The target was a DUF982 domain-containing protein from Xanthobacteraceae.

Target sequence: MKSIDISRHTDFRPQPVQIRVGSEDIEVRSLNCAIDLIRSLRHDRLGNYAEMLLVQLEAAREPEQQAKAWTAFRTWSTACGLDAQIARAA

Starting nanobody, numbered sequentially rather than by an antibody scheme: EVQLVESGGGLVQPGGSLRLSCTASGMSGDISAMGWYRQAPGNQRELAATILWDGYTLYADSVKGRFTISRDKNTVYLQMNSLKPEDTAVYYCHLILLGSGYDGDDYWGQGTQVTVSS

Folding the sequences together gives this model.
Amino acid sequence: MKSIDISRHTDFRPQPVQIRVGSEDIEVRSLNCAIDLIRSLRHDRLGNYAEMLLVQLEAAREPEQQAKAWTAFRTWSTACGLDAQIARAA
Amino acid sequence: EVQLVESGGGLVQPGGSLRLSCTASGMSGDISAMGWYRQAPGNQRELAATILWDGYTLYADSVKGRFTISRDKNTVYLQMNSLKPEDTAVYYCHLILLGSGYDGDDYWGQGTQVTVSS
């Protein structure tokens, strides 16, 4: 069970995204969910960018920072081919 | 092919300043992160400073308040103030392009020596 950090306990409510991991789709509805998802992906194989993104997500406290962190997460997930909405267009 | 051209290293006294620069070329995609790692003799390479595509900056705790990273298009700058002997290292320009795999591809410069010595 993870402790809730004050920087992660917010009213920020982004538009949820669907993320494809293997054969499963996961709905990511918050910065905390995004952090948990990234940490669950191949912990022993996280590269430098994913680690940098985690730092940004965990540090986002003000609404503008949170919006930017969310956009960074979506950009990363799209670039890595994890956006299930694109995969469903076929 | 991706090329990273580094400059600005050298020898400086404690308390002095140096400004590193690195220009990237030959990319087939957008730069997602650009910055500097450093390696002192006998140590592992560690992050010094990086700037992400959206302008978010990351610094090692040991350099916060003394180093400032900035980017202009494909060039990244590291302003290093209040330099200490502990900052002595080879500084490697670092670049990430997203577009394959989970973490993208890392690219490294050849390194530039920074020596802080009395």
């Amino acid at each position: 069970m993870k402790s809730i950090d004050i920087s992660r306990h917010t009213d920020f409510r982004p538009q949820p995204v669907q993320i494809r991991v293997g054969s499963e789709d996961i709905e990511v509805r918050s910065l905390n969910c995004a952090i948990d998802l990234i940490r669950s992906l191949r912990h022993d194989r996280l590269g430098n960018y994913a680690e940098m993104l985690l730092v940004q997500l965990e540090a986002a406290r003000e609404p503008e920072q949170q919006a930017k962190a969310w956009t960074a997460f979506r950009t990363w997930s799209t670039a890595c081919g994890l956006d299930a909405q694109i995969a469903r267009a076929a | 092919e991706v090329q990273l051209v580094e400059s600005g290293g050298g020898l400086v006294q404690p308390g002095g300043s140096l400004r590193l620069s690195c220009t990237a070329s030959g990319m087939s995609g957008d730069i997602s992160a650009m910055g500097w790692y450093r390696q002192a003799p006998g140590n592992q390479r560690e992050l010094a400073a990086t700037i992400l595509w959206d302008g978010y900056t990351l610094y090692a705790d040991s350099v916060k308040g003394r180093f400032t990273i900035s980017r202009d298009k494909n060039t990244v700058y590291l302003q290093m103030n209040s330099l200490k002997p502990e900052d002595t290292a080879v500084y490697y320009c670092h670049l990430i392009l997203l577009g394959s795999g989970y973490d993208g591809d890392d690219y490294w410069g050849q390194g530039t020596q920074v020596t802080v010595s009395s």

Every structure and every effect on binding described here was computed, not measured.

The first mutant, D54R+D103E, gave a large predicted loss. In the starting binder, D54 in CDR2 hydrogen-bonded to target Q56, while D103 in CDR3 only grazed target R45, L46, G47 and C80. The mutant could not be placed reliably on the target. Replacing a short, acidic hydrogen-bond acceptor with a long cation seemed the harsher change, but the effects of the two substitutions could not be separated.

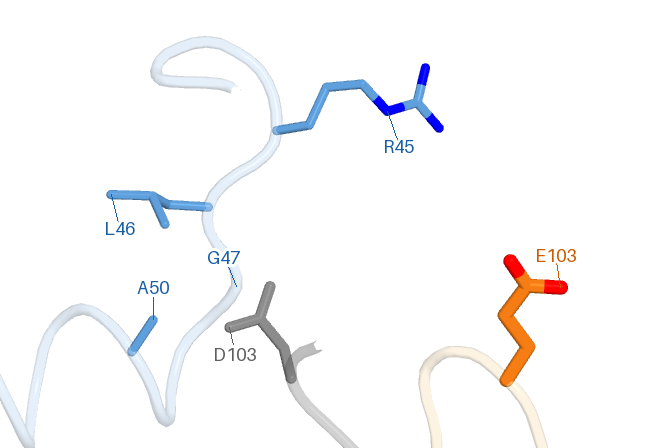
D103E overlaid on the earlier pose, with the old side chain gray, the new one orange, and target R45, L46, G47 and A50 blue. The close-ups each come from a single predicted structure, whose polar contacts are dashed; the text counts only contacts that most of the models share.

L98R+Y102W also brought a large predicted loss. Binder L98 in CDR3 had rested against a hydrophobic patch formed by target Y49, W76 and A79, and binder Y102 against target L82. No dependable binding arrangement emerged for the mutant. Burying arginine's charge in that patch would probably be costly, although the bulkier tryptophan may have contributed.

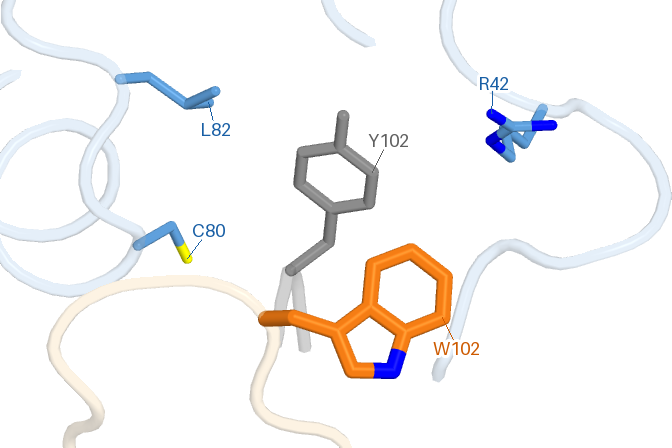
Y102W superimposed on the earlier pose, near target R42, C80 and L82.

A large predicted loss followed from D54N+L58N. Besides the hydrogen bond from binder D54 to target Q56, this pair affected the packing of binder L58, in CDR2, against target M52 and V55. The mutant's position was too uncertain to show new contacts. Asparagine can still hydrogen-bond, but it lacks both aspartate's charge and leucine's nonpolar surface, and either difference could have mattered.

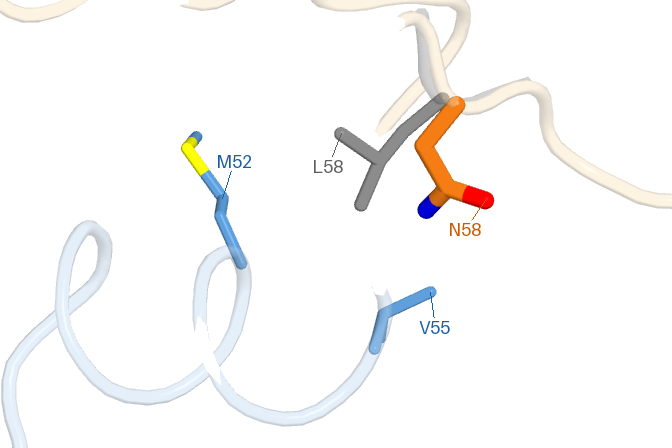
L58N laid over the earlier pose, beside target M52 and V55.

L58K alone produced a large predicted loss. The binder's leucine had met target M52 and V55, whereas the lysine mutant yielded no convincing complex. Neither of those target side chains can compensate a charge for the water it sheds on binding, which offered a likely explanation.

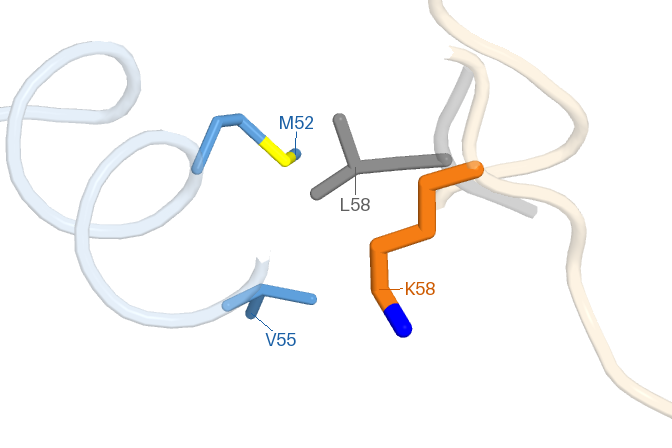
L58K with target M52 and V55.

With L58A, the predicted loss was again large. Alanine added no charge, but it removed most of the side chain that had reached target M52 and V55, and the binder's placement became unreliable. This suggested that position 58 needed enough nonpolar bulk to span the gap to the target.

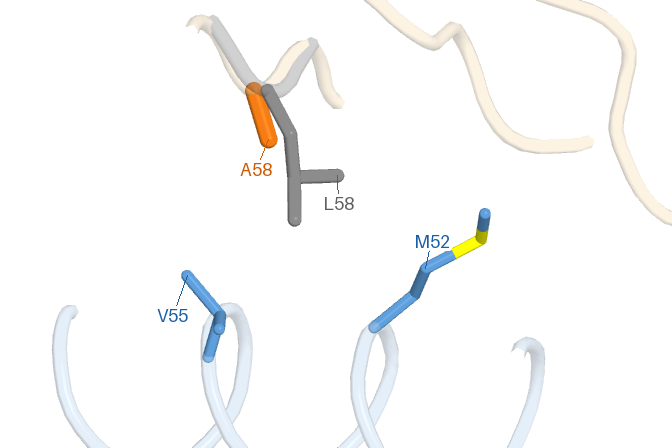
L58A overlaid on the earlier pose, next to target M52 and V55.

I96K led to a large predicted loss. Binder I96, in CDR3, had nestled against target N48, Y49 and M52, which lie close together on one helix. The lysine mutant had no trustworthy pose. A flexible, charged chain was probably a poor replacement for a compact hydrocarbon so central to the interface.

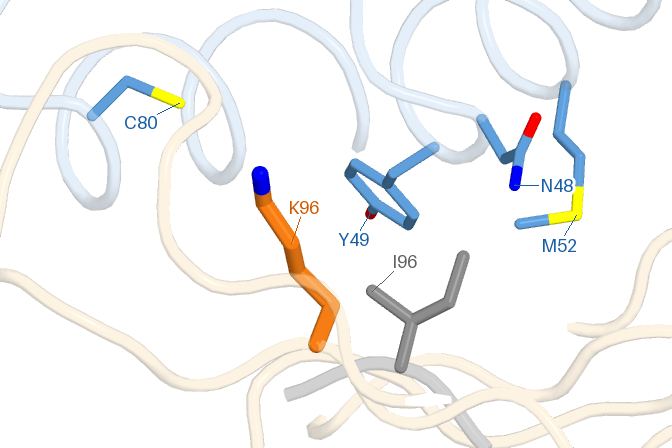
I96K among target N48, Y49, M52 and C80.

For Y56K, the prediction was a large loss. The ring of binder Y56, in CDR2, had lain against target V55 and Q56, and no clear binding mode was found without it. Lysine has comparable reach but no broad, flat face, so lost packing was a plausible cause, as was the added charge.

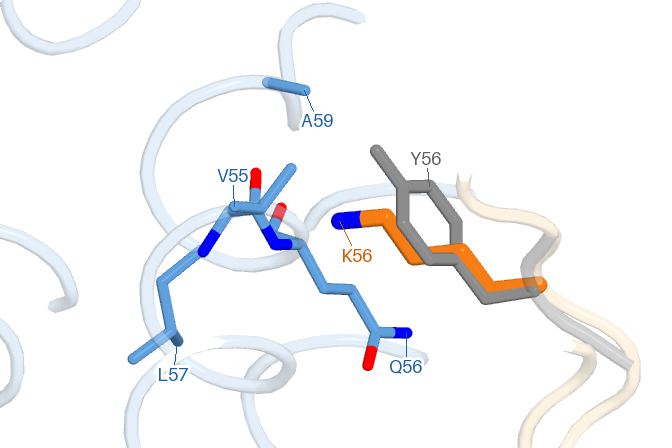
Y56K superimposed on the earlier pose, with target V55, Q56, L57 and A59.

T50L+G101Y came out as a large predicted loss. Binder T50 in CDR2 had touched target M52, while G101 in CDR3 only brushed target C80. Leucine might have crowded the methionine, or tyrosine might have prevented a loop shape that glycine allowed. With two substitutions and no reliable model of the complex, the cause remained open.

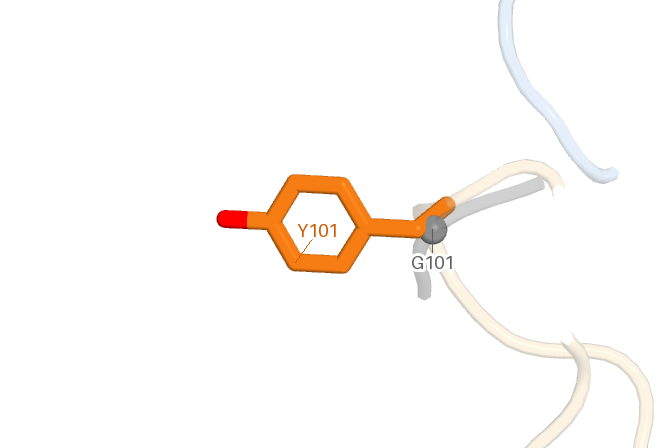
G101Y laid over the earlier pose, with no target residue close enough to draw.

L58I yielded a predicted gain and became the best design so far. The binder's isoleucine contacted target M52 and V55 just as leucine had, so the contacts alone did not explain the improvement. The two residues are equal in size and both nonpolar, but isoleucine branches closer to the backbone, which may have improved the fit or steadied the local strand. Unlike asparagine, lysine and alanine, it preserved the hydrophobic bulk. L58I was carried forward.

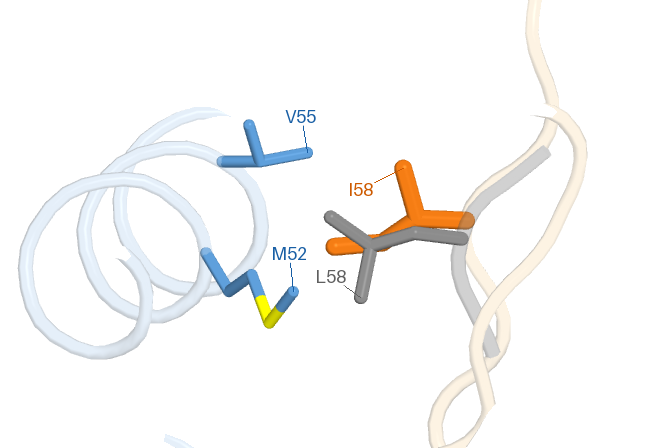
L58I beside target M52 and V55.

On that background, Y56W caused a large predicted loss. The binder's tyrosine had contacted target V55 and Q56; tryptophan kept Q56, left V55 and reached A59 and Q65. Touching new residues did not amount to a better predicted fit. Together with Y56K, this suggested that the site suited tyrosine's particular size and shape.

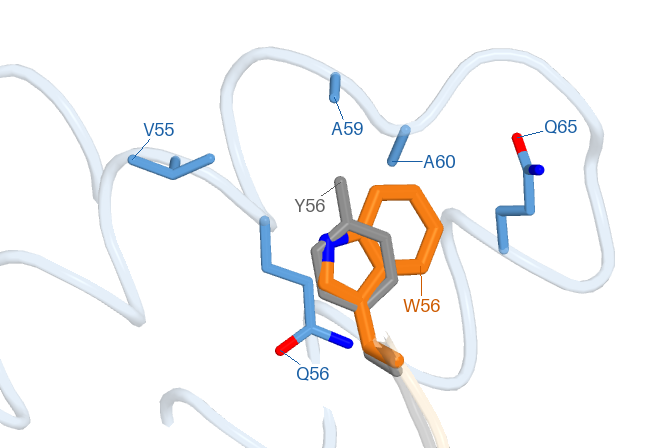
Y56W with target V55, Q56, A59, A60 and Q65.

D103R left predicted binding essentially unchanged and was not kept. Binder D103 had skimmed target R45, L46 and G47, and arginine settled against G47. That a charge reversal mattered so little suggested a peripheral position. It also cast more suspicion on D54R in the first mutant, although D103E was never tested alone.

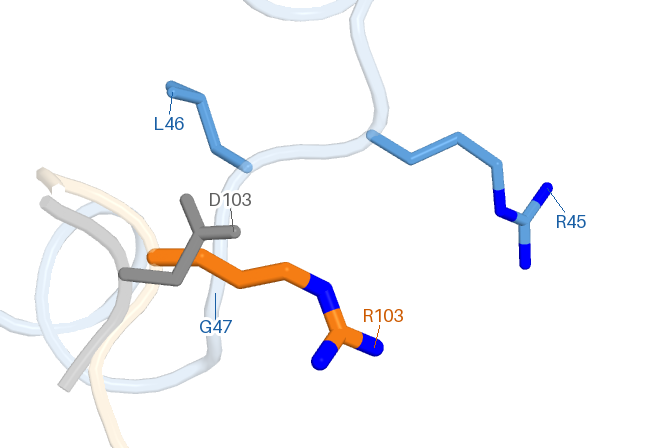
D103R near target R45, L46 and G47.

D54W resulted in a large predicted loss. It removed the binder carboxylate that had hydrogen-bonded to target Q56, and the mutant could not be positioned with confidence. A bulky indole cannot accept hydrogen bonds as aspartate does, and it may also have lacked room. Every mutant that altered D54 had fared badly, but this one isolated the position.

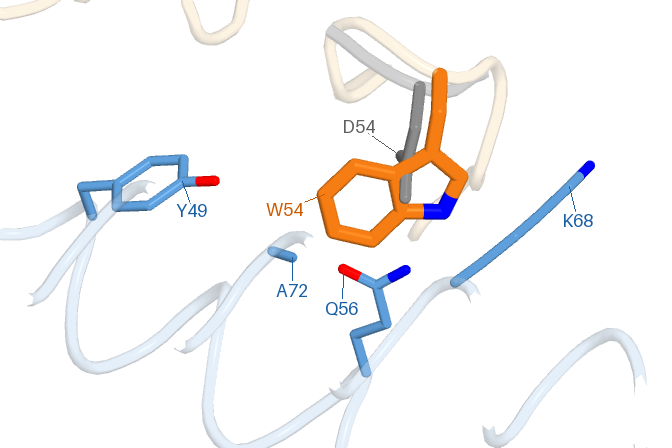
D54W overlaid on the earlier pose, among target Y49, Q56, K68 and A72.

Y56W+G104Q gave a predicted loss relative to the best design so far. Binder W56 again traded target V55 for A59 and Q65 while keeping Q56. In CDR3, where G104 had made no lasting contact, glutamine reached target Y49. That tyrosine also gained packing from binder W53 and lost it from A33 and L98. The loss was milder than with Y56W alone, suggesting that G104Q partly offset the tryptophan's cost.

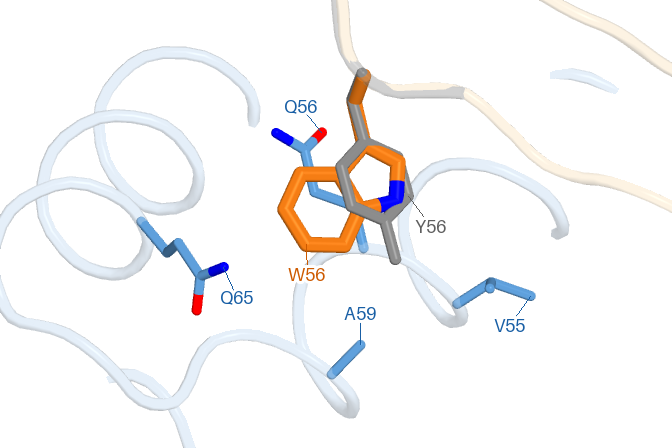
Y56W alongside target V55, Q56, A59 and Q65.

S32G+G104Q delivered a predicted gain and became the best design so far. Binder S32, in CDR1, had leaned on target Y49, which glycine now scarcely reached, and position 104 had no persistent target contact before or after. The binder as a whole shifted. Its W53 gained packing against target Y49 and T75 while leaving T71, and its S100 met target L46. Meanwhile, binder A33 lost contact with target Y49, and binder I58 with target M52. The benefit therefore seemed indirect, perhaps arising from altered loop shapes that let the binder reseat. Neither substitution could be credited alone, and both were carried forward with L58I.

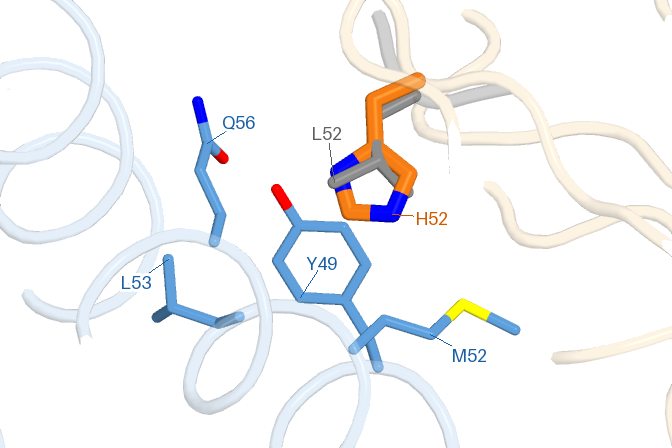
L52H superimposed on the earlier pose, with target Y49, M52, L53 and Q56.



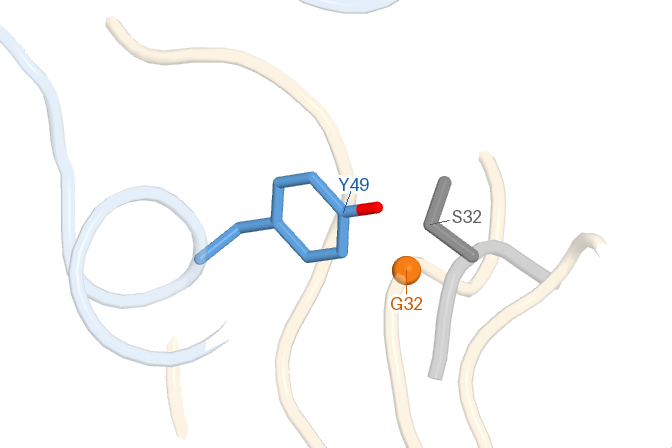
S32G next to target Y49.

I96V+L98I made no appreciable difference to predicted binding and was not adopted. Binder V96 retained target N48, Y49 and M52, and binder I98 retained target Y49, W76 and A79. Elsewhere, binder A33 and I58 picked up target M52, while binder S100 let go of target L46. These CDR3 positions apparently tolerated modest reshaping when both side chains stayed branched and nonpolar.

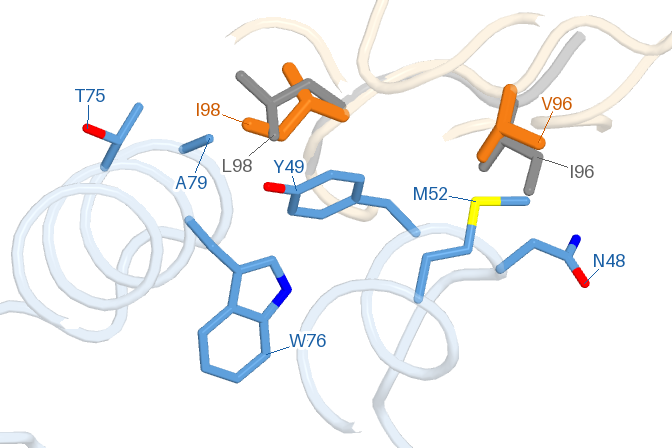
I96V+L98I with target N48, Y49, M52, T75, W76 and A79.

A large predicted loss accompanied L98A+D105H. In the best design so far, binder L98 covered target Y49, W76 and A79, while binder D105 lay against target N48 and hydrogen-bonded to its backbone and side chain. No credible pose was found for the mutant. Alanine probably left the hydrophobic patch underfilled, and histidine was unlikely to reproduce the carboxylate's bonding geometry, but their shares of the loss were unknown.

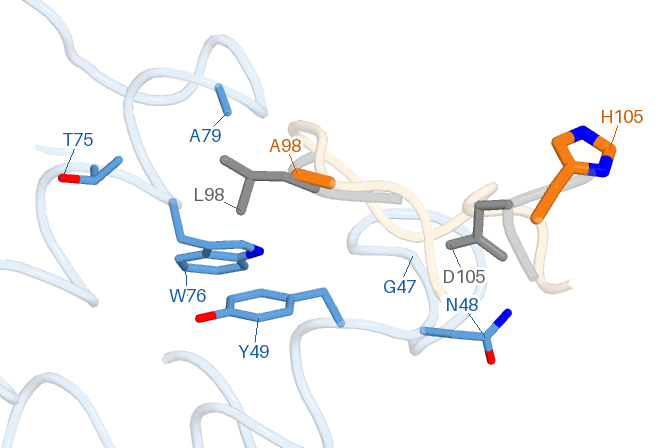
L98A+D105H laid over the earlier pose, with target G47, N48, Y49, T75, W76 and A79.

I96Y incurred a large predicted loss. Where isoleucine had contacted target N48, Y49 and M52, tyrosine kept only Y49. Binder Y37 took up target N48 and M52, and binder A33 regained target Y49, but binder W53, L98 and S100 lost their packing on target Y49, W76 and L46, respectively. The ring appeared too large for the site, unsettling its neighbours. Along with I96K, this pointed to a need for a compact aliphatic residue.

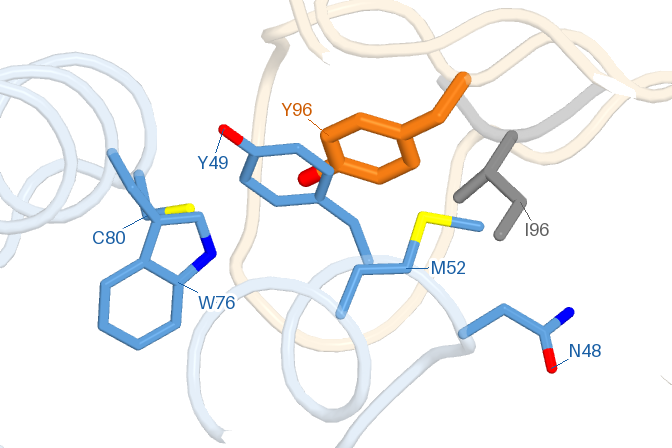
I96Y among target N48, Y49, M52, W76 and C80.

For W53T+D105L, the outcome was a large predicted loss. Binder W53 had hydrogen-bonded to target Y49 and lain against Y49, A72 and T75, while binder D105 had held target N48. Neither replacement maintained contact with the target. Binder L98 also lost target W76, and binder S100 lost target L46 and C80; renewed packing of binder Y56 on target V55 and binder I58 on target M52 did not compensate. Threonine presumably lacked the reach of tryptophan, and leucine's side chain cannot hydrogen-bond, so either could have driven the loss.

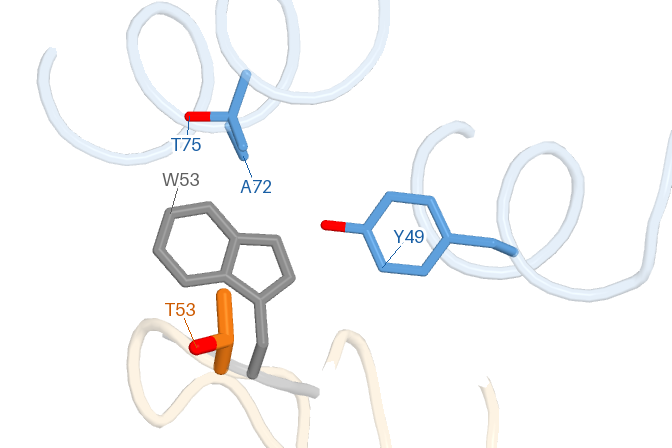
W53T near target Y49, A72 and T75.

The best design overall was S32G+L58I+G104Q, a large predicted gain over the starting nanobody, with an interface modelled at moderate confidence.

Its sequence: EVQLVESGGGLVQPGGSLRLSCTASGMSGDIGAMGWYRQAPGNQRELAATILWDGYTIYADSVKGRFTISRDKNTVYLQMNSLKPEDTAVYYCHLILLGSGYDQDDYWGQGTQVTVSS

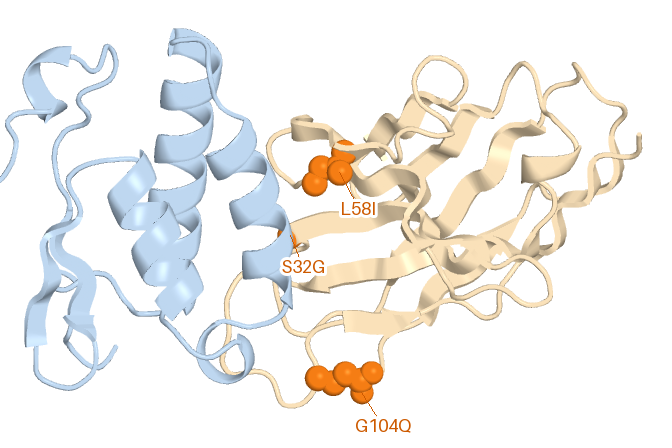
The whole final complex, with the target pale blue, the binder pale orange, and the side chains changed by S32G+L58I+G104Q as orange spheres.

The predictions favored a binder that covered the target's helical surface around Y49 and M52 with well-sized nonpolar side chains. In CDR3, that meant branched aliphatic residues at 96, against target N48, Y49 and M52, and at 98, against target Y49, W76 and A79. In CDR2, it meant leucine at 52 against target Y49 and M52, tyrosine at 56 against target Q56, and isoleucine at 58 against target V55. Binder T50 sat on target M52, and binder W53 spanned target Y49, A72 and T75, though neither was changed on its own.

Polar contacts surrounded this core. Binder D54 hydrogen-bonded to target Q56 and also engaged K68, binder D105 bonded to target N48, and binder S100 bonded to the backbone of target R45. The predictions supported keeping both aspartates, with firmer evidence for D54, and favored glycine at 32 together with glutamine at 104, while position 103 tolerated either charge. They argued against putting charged or polar residues on the hydrophobic contacts, trimming those contacts to alanine, or introducing larger rings at binder positions 54, 56 and 96.